# Substitutions in a minibinder against a family 2 glycosyl transferase from Hyphomicrobiales

Target sequence: MVTFLFFTRNDSAALAHSLVPLVHDAVEGHVSEVVVADSGSTDSTADLADAAGCRMVQLPETSLRDVVAGARADWIVVLEPGARLAEGWHNAVMDHVMRPESAAACFRPARKGGWFARIFRSVAARRGPLARGLVIARAQALANLSANARSGEDLIRGLALKVLDAEIEPAPKD

Starting binder sequence: SRERRAELRAQLEELEVETEADRPKNVHLVRLVKVLLMFIEDIPIAEIEEKIAFIREWRREHA

Modelled complex:
Amino acid sequence: MVTFLFFTRNDSAALAHSLVPLVHDAVEGHVSEVVVADSGSTDSTADLADAAGCRMVQLPETSLRDVVAGARADWIVVLEPGARLAEGWHNAVMDHVMRPESAAACFRPARKGGWFARIFRSVAARRGPLARGLVIARAQALANLSANARSGEDLIRGLALKVLDAEIEPAPKD
Amino acid sequence: SRERRAELRAQLEELEVETEADRPKNVHLVRLVKVLLMFIEDIPIAEIEEKIAFIREWRREHA
């Protein structure tokens, strides 16, 4: 089981789209919780998180370190709102966790949507470090966080990432 | 369409009542699908139909 972590600001529709494929995983017991770390949304993000049973925390009132420390699962999967995990992600994560090294990891961008979008839309190709997700042990995340860590990008900064054998469709950019 | 969405909502409400009666610890999963139908105006109908079918099959396998 994993803790999903989303960093949101005015992302109600995007968050809902990310949750759609996770219904199967929730039914199958692969999801310990969904945490929504919100930075002052004024849209229906909070209403969606509450109705969907997500645990909502407010940044910066809750520090990033406290968000990570409070995760229920030993492994955290960070996704951008709007990103969609393909089937098979849980098996790929479990195979990775059982390896002795347990390095931080990401997913492979979906060939159909991600590859095509990156080739023909240069802005889409430059989404940032969390576009392919982050899979990280809670203990490693805590050990790697700097005192100044404030964002999801700070969780991934400086990490060498293994690419797991499972696909992610990165969030569409406007 | 509005008619197709209304039909799916009715199916989810029926499934919610059934699940609350025999699987009360899992009723939140049906409610999650209802929430997604409510919050995504342009959700493809086929995605919601698939979630309903998946939950119904899951309930049969764990009867």

Nothing here was measured, and every structure and effect on binding came from computational prediction.

## The end of helix 2 and its neighbors

The first design had glutamate in place of binder Asp42, which made no lasting contact with the target. It was predicted to bind much better and became the template. Glu42 formed a backbone hydrogen bond with target His17, and the binder shifted, bringing its His28 against target Ala26 and Val27 and its Arg31 against target Ala52. Some other contacts were lost, so the gain may have reflected the new seating as much as the longer side chain.

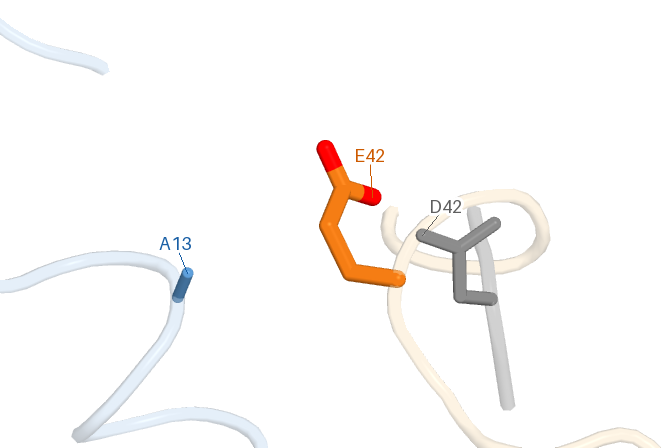
Glutamate in place of Asp42 near target Ala13, with the old side chain gray, the new one orange and target residues blue. Only one of the repeated predictions is pictured each time, with dashes for its possible hydrogen bonds; a bond that most other predictions lack is treated as absent in the text.

Next came aspartate in place of Pro44, a loop residue resting on target Trp115 and Ile119, and histidine in place of Phe54, which lay on target His24 and Val27 from helix 3. The pair was predicted to bind much worse. His54 hydrogen-bonded to target His24 and Glu28, but Asp44 only grazed target Arg118, and the binder moved, losing its His28 and Arg31 contacts. Either substitution could have been responsible.

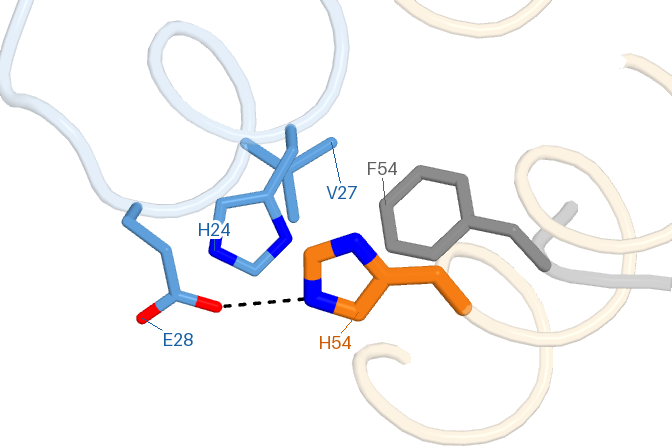
Histidine in place of Phe54, with target His24, Val27 and Glu28.

Histidine was then tried in place of binder Phe39, whose ring covered target Ser12, Ala13, Ala16 and Leu48. This design was predicted to bind much worse, and its position on the target was uncertain. A smaller, more polar ring may have offered too little grip in this template.

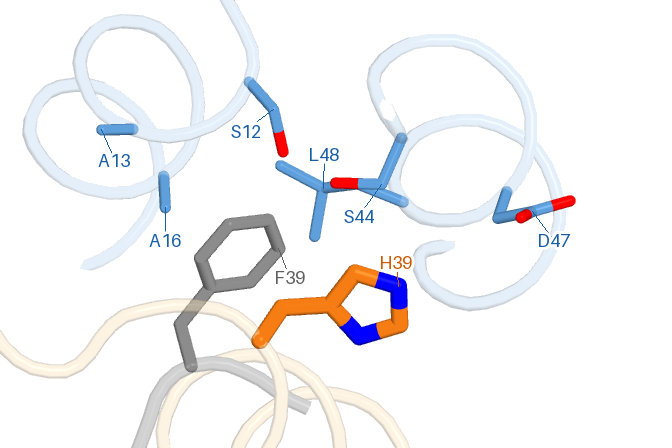
Histidine in place of Phe39, with target Ser12, Ala13, Ala16 and Leu48.

## The face of helix 2 and a site on helix 1

Asparagine in place of the same Phe39 was combined with arginine in place of Leu32, which touched target Val23. Predicted binding was much worse, with no reliable placement of the binder. Both substitutions put polar groups against largely nonpolar surface, a plausible cost that could not be divided between them.

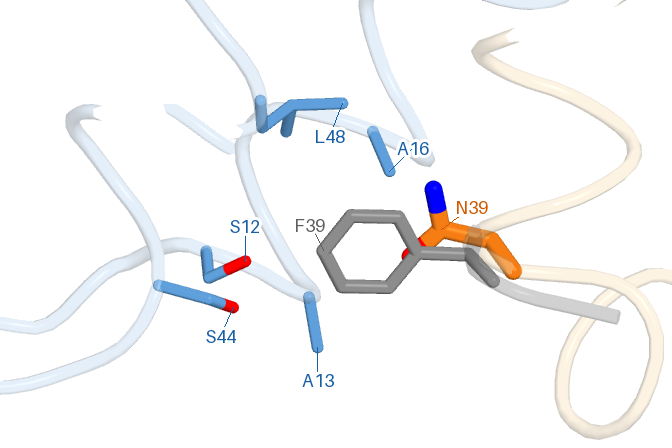
Asparagine in place of Phe39, with target Ser12, Ala13, Ala16 and Leu48.

Another design had leucine in place of Val35, which met target Leu48 and Ala52, and tyrosine in place of Leu36, which met target Val20. It was predicted to bind much worse. Tyr36 gained hydrogen bonds to target His17 and Arg84, but Leu35 kept only Leu48, and binder Met38 and Phe39 lost contacts. The added bulk may have held the helix away from the target.

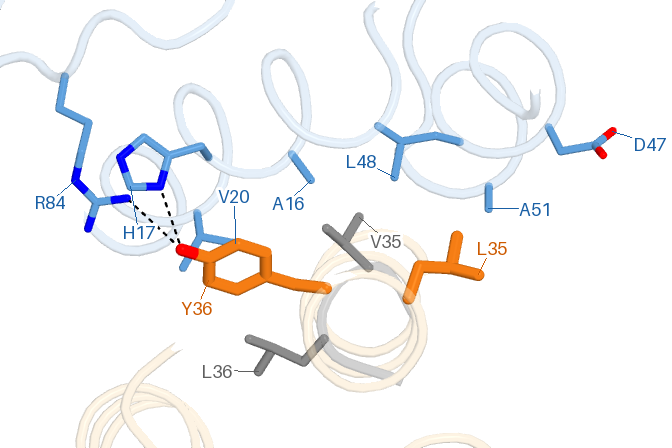
Leucine in place of Val35 and tyrosine in place of Leu36, with target His17, Val20, Leu48 and Arg84.

On helix 1, glutamate went in place of Gln11, which had no regular contact with the target. The design was predicted to bind about as well as the template and was not kept. Glu11 also stayed clear of the target, which probably made its charge unimportant.

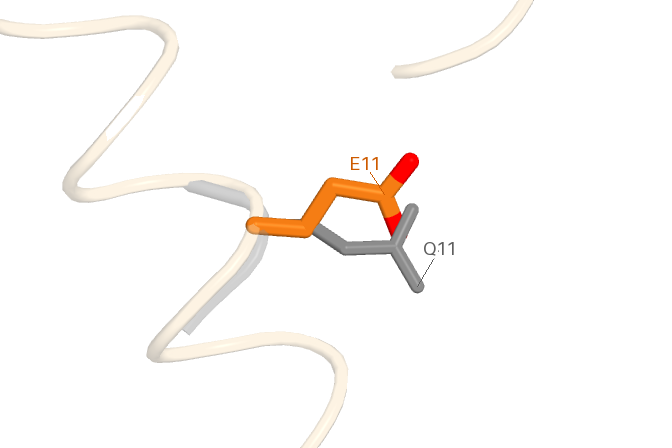
Glutamate in place of Gln11, with no target residue close enough to draw.

## Helix 3 and the approaches to helix 2

Leucine in place of Glu47 came with arginine in place of Lys51. Both original binder residues touched target Val20; Glu47 also formed a salt bridge with target Arg84, and Lys51 a hydrogen bond with target His24. The result was predicted to bind worse. Leu47 reached target Trp115 and Phe120, but both polar links disappeared, and the extra nonpolar contact apparently did not make up for them.

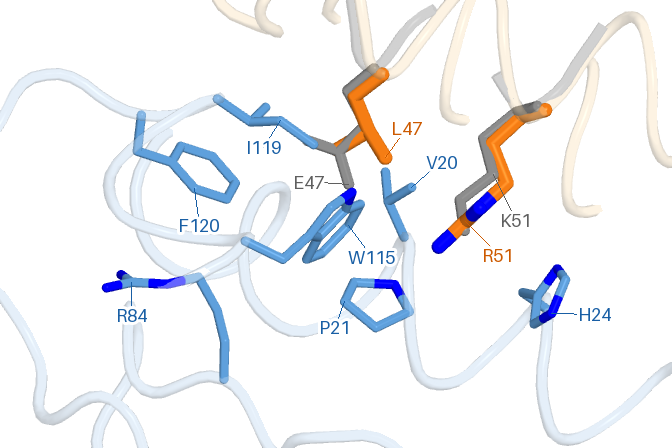
Leucine in place of Glu47 and arginine in place of Lys51, with target Val20, His24, Arg84, Trp115 and Phe120.

The following design put glutamine in place of Glu42, the partner of target His17, and leucine in place of Phe54, the ring on target His24 and Val27. Its predicted binding was much worse. Gln42 merely brushed target Ala13, Leu54 hardly reached His24, and binder Lys51 lost its hydrogen bond. Contact thinned at both sites, so neither could be singled out.

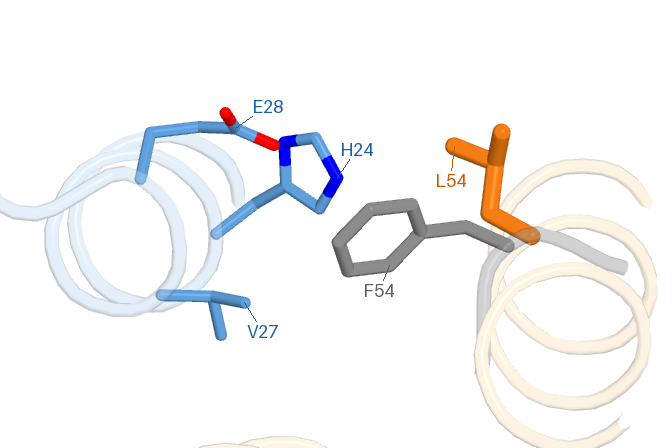
Leucine in place of Phe54, with target His24, Val27 and Glu28.

In the loop before helix 2, glutamine was put in place of Asn26, which had no persistent target contact. The binder was predicted to bind much worse. Gln26 found no partner either, but the binder shifted and its His28 and Arg31 contacts went. Direct contacts did not explain this; asparagine may have helped shape the loop.

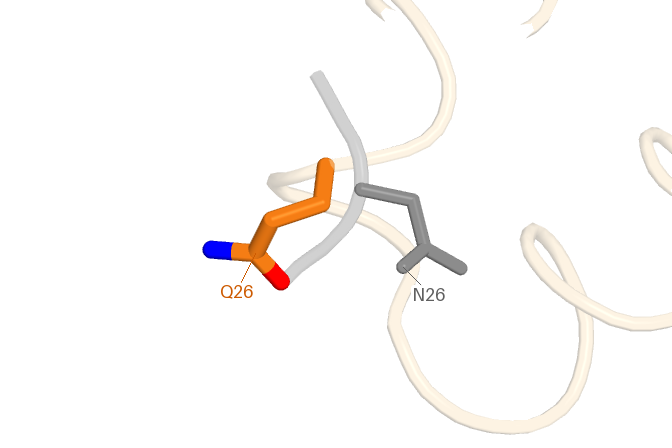
Glutamine in place of Asn26, with no target residue close enough to draw.

Arginine in place of Lys51, the residue against target Val20 and His24, was then tested alone. It was predicted to bind about the same, and the template stood. Arg51 kept the hydrogen bond to His24, though it sat near the like charge of target Arg84. This suggested that the earlier paired loss owed more to leucine at binder position 47, or to the combination.

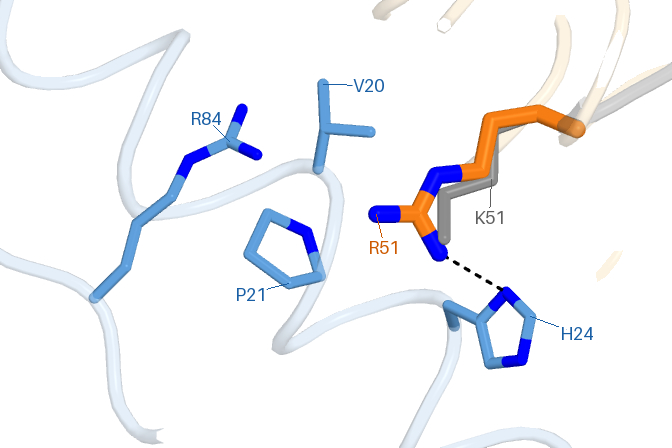
Arginine in place of Lys51, with target Val20, Pro21, His24 and Arg84.

## The middle and end of helix 2, with helix 3

Proline went in place of binder Ile40, which made no consistent target contact in the template. The design was predicted to bind much worse. Pro40 made none either, yet the binder's His28 and Arg31 contacts were lost again. Proline lacks the backbone hydrogen that a helix uses for bonding, so it may have distorted helix 2.

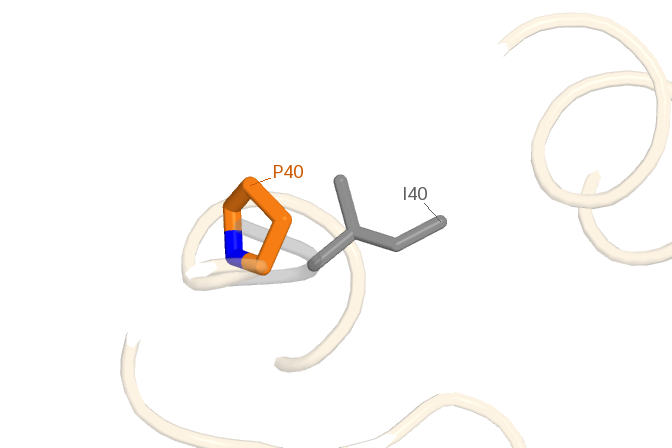
Proline in place of Ile40, with no target residue close enough to draw.

Aspartate was tried in place of Val35, which nestled against target Leu48 and Ala52. Much worse binding was predicted, and no dependable complex emerged. Burying a charge against these nonpolar residues was the likely penalty.

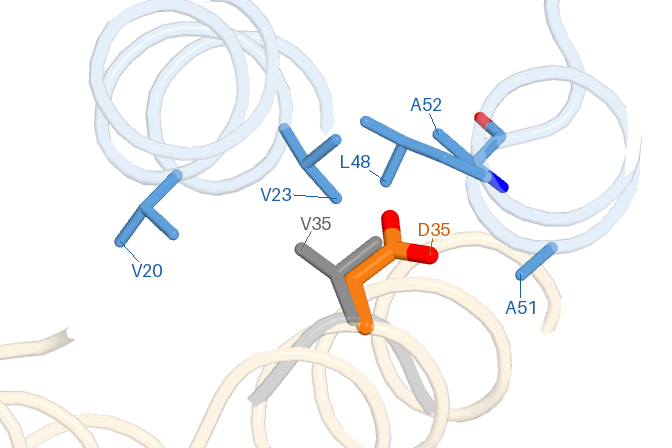
Aspartate in place of Val35, laid onto the template's pose, with target Val20, Val23, Leu48, Ala51 and Ala52.

Methionine in place of Phe39, on the target patch around Ala16 and Leu48, was paired with tyrosine in place of Phe54, on target His24 and Val27. This design was predicted to bind better and became the template. Met39 covered the same residues as before, while Tyr54 kept the ring contacts and added a hydrogen bond to target Glu28. Binder Asn26 also engaged the backbone of target Val27. The new hydroxyl was a plausible contributor, though it was never tested alone.

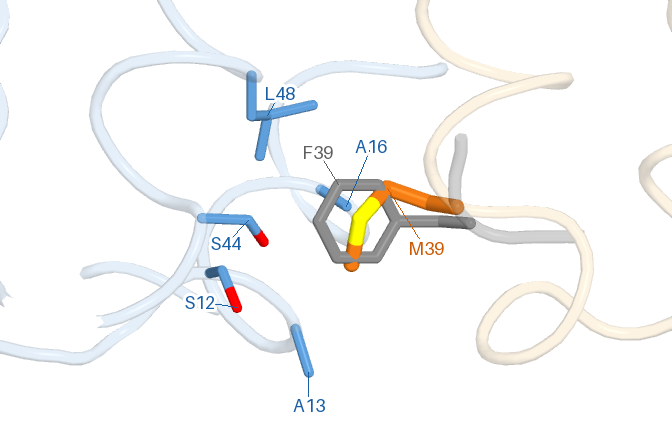
Methionine in place of Phe39, with target Ser12, Ala13, Ala16 and Leu48.

## Partners of target His24, Val27 and Val20

Glutamate then went in place of Lys51, which still touched target Val20 and His24. It was predicted to bind worse. Glu51 retained a hydrogen bond to His24 but no longer lay against it. The shorter reach or reversed charge may have mattered, although arginine had given up the same contact without penalty.

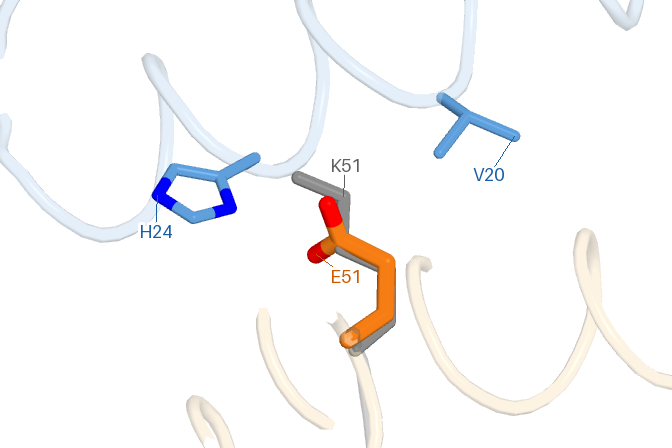
Glutamate in place of Lys51, with target Val20 and His24.

Asparagine in place of binder His28, beside target Ala26 and Val27, was joined by histidine in place of Met39, on target Ser12, Ala13, Ala16 and Leu48. Together they were predicted to bind better, giving a new template. Both kept their neighbors and added hydrogen bonds, Asn28 to the backbone of Ala26 and His39 to Ser12. Histidine had fared badly here before, so its effect seemed to depend on context: Asn28 or Tyr54 may have steadied the binder enough to accommodate it.

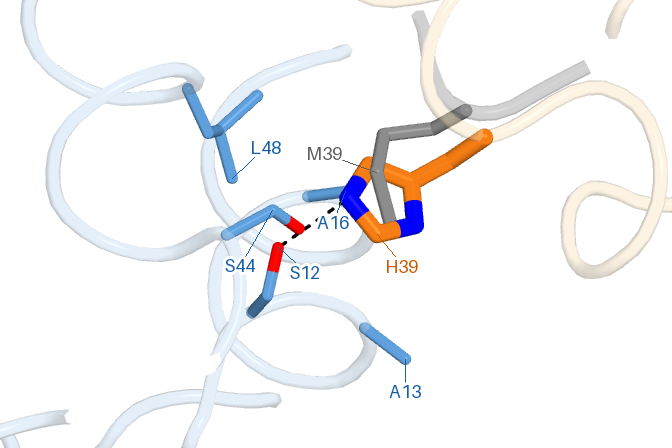
Histidine in place of Met39, with target Ser12, Ala13, Ala16 and Leu48.

Tyrosine was put in place of Trp58, which rested on target Val27 from helix 3. The design was predicted to bind much worse and could not be placed with confidence. The larger tryptophan ring may have been needed to cover Val27 or to support the binder's own fold.

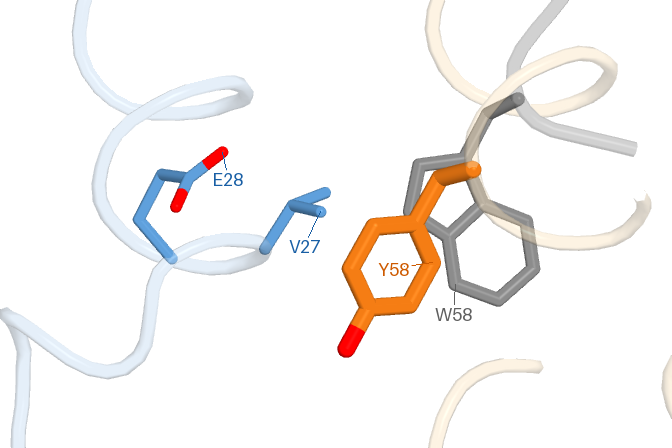
Tyrosine in place of Trp58, with target Val27 and Glu28.

Serine in place of Leu36 was combined with aspartate in place of Glu47. Both original binder residues touched target Val20, and Glu47 also paired with target Arg84. Predicted binding was much worse, leaving the arrangement of the complex in doubt. The shorter side chains may have uncovered Val20 or strained the salt bridge, but their effects were not separated.

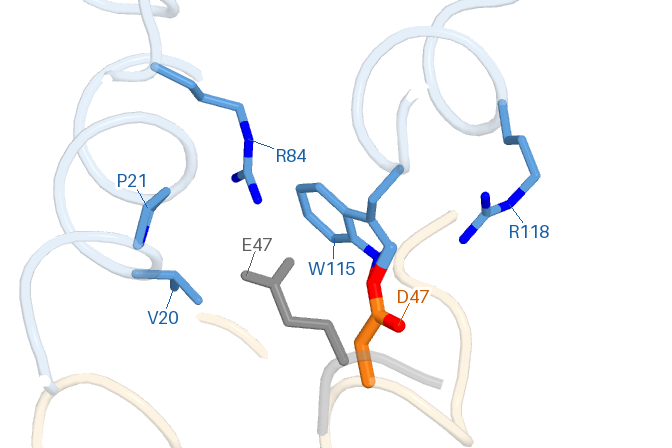
Aspartate in place of Glu47, with target Val20, Pro21, Arg84, Trp115 and Arg118.

## What the target favors

The best design overall carried Asn28, His39, Glu42 and Tyr54, and was predicted to bind much better than the starting binder.

Final binder sequence: SRERRAELRAQLEELEVETEADRPKNVNLVRLVKVLLMHIEEIPIAEIEEKIAYIREWRREHA

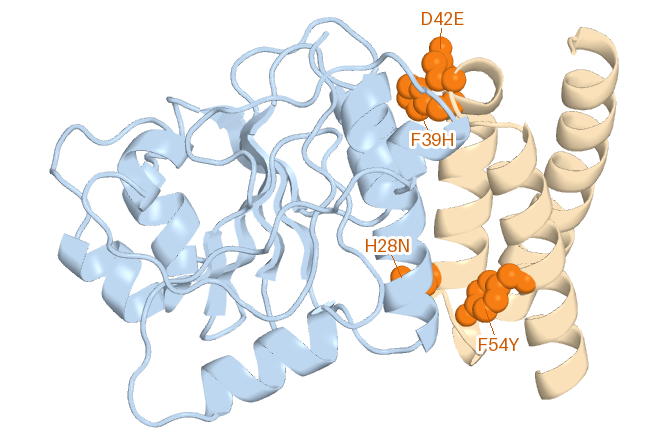
The whole final complex, with the target pale blue, the binder pale orange and side chains that differ from the start as orange spheres.

The predictions favored a nonpolar face on helix 2, with binder Leu32, Val35 and Leu36 fitted against target Ala16, Val20, Val23, Leu48 and Ala52. On helix 3 they favored aromatic Tyr54 and Trp58 over target Val27, and a long, positively charged side chain at binder position 51 beside target His24.

Around that core, the favored design had well-placed polar links from binder to target: Asn26 and Asn28 to the backbone of Val27 and Ala26, Glu42 to His17, Glu47 to Arg84 and Tyr54 to Glu28. Binder position 39 accepted phenylalanine or methionine against target Ala16 and Leu48, whereas histidine did well only alongside Asn28 and Tyr54.

The predictions argued against charge or added bulk in the nonpolar face, proline within helix 2, a smaller ring at binder position 58, lengthening binder Asn26 and giving up the salt bridge to target Arg84. Several of these lessons rested on paired substitutions, and new hydrogen bonds did not by themselves ensure better predicted binding.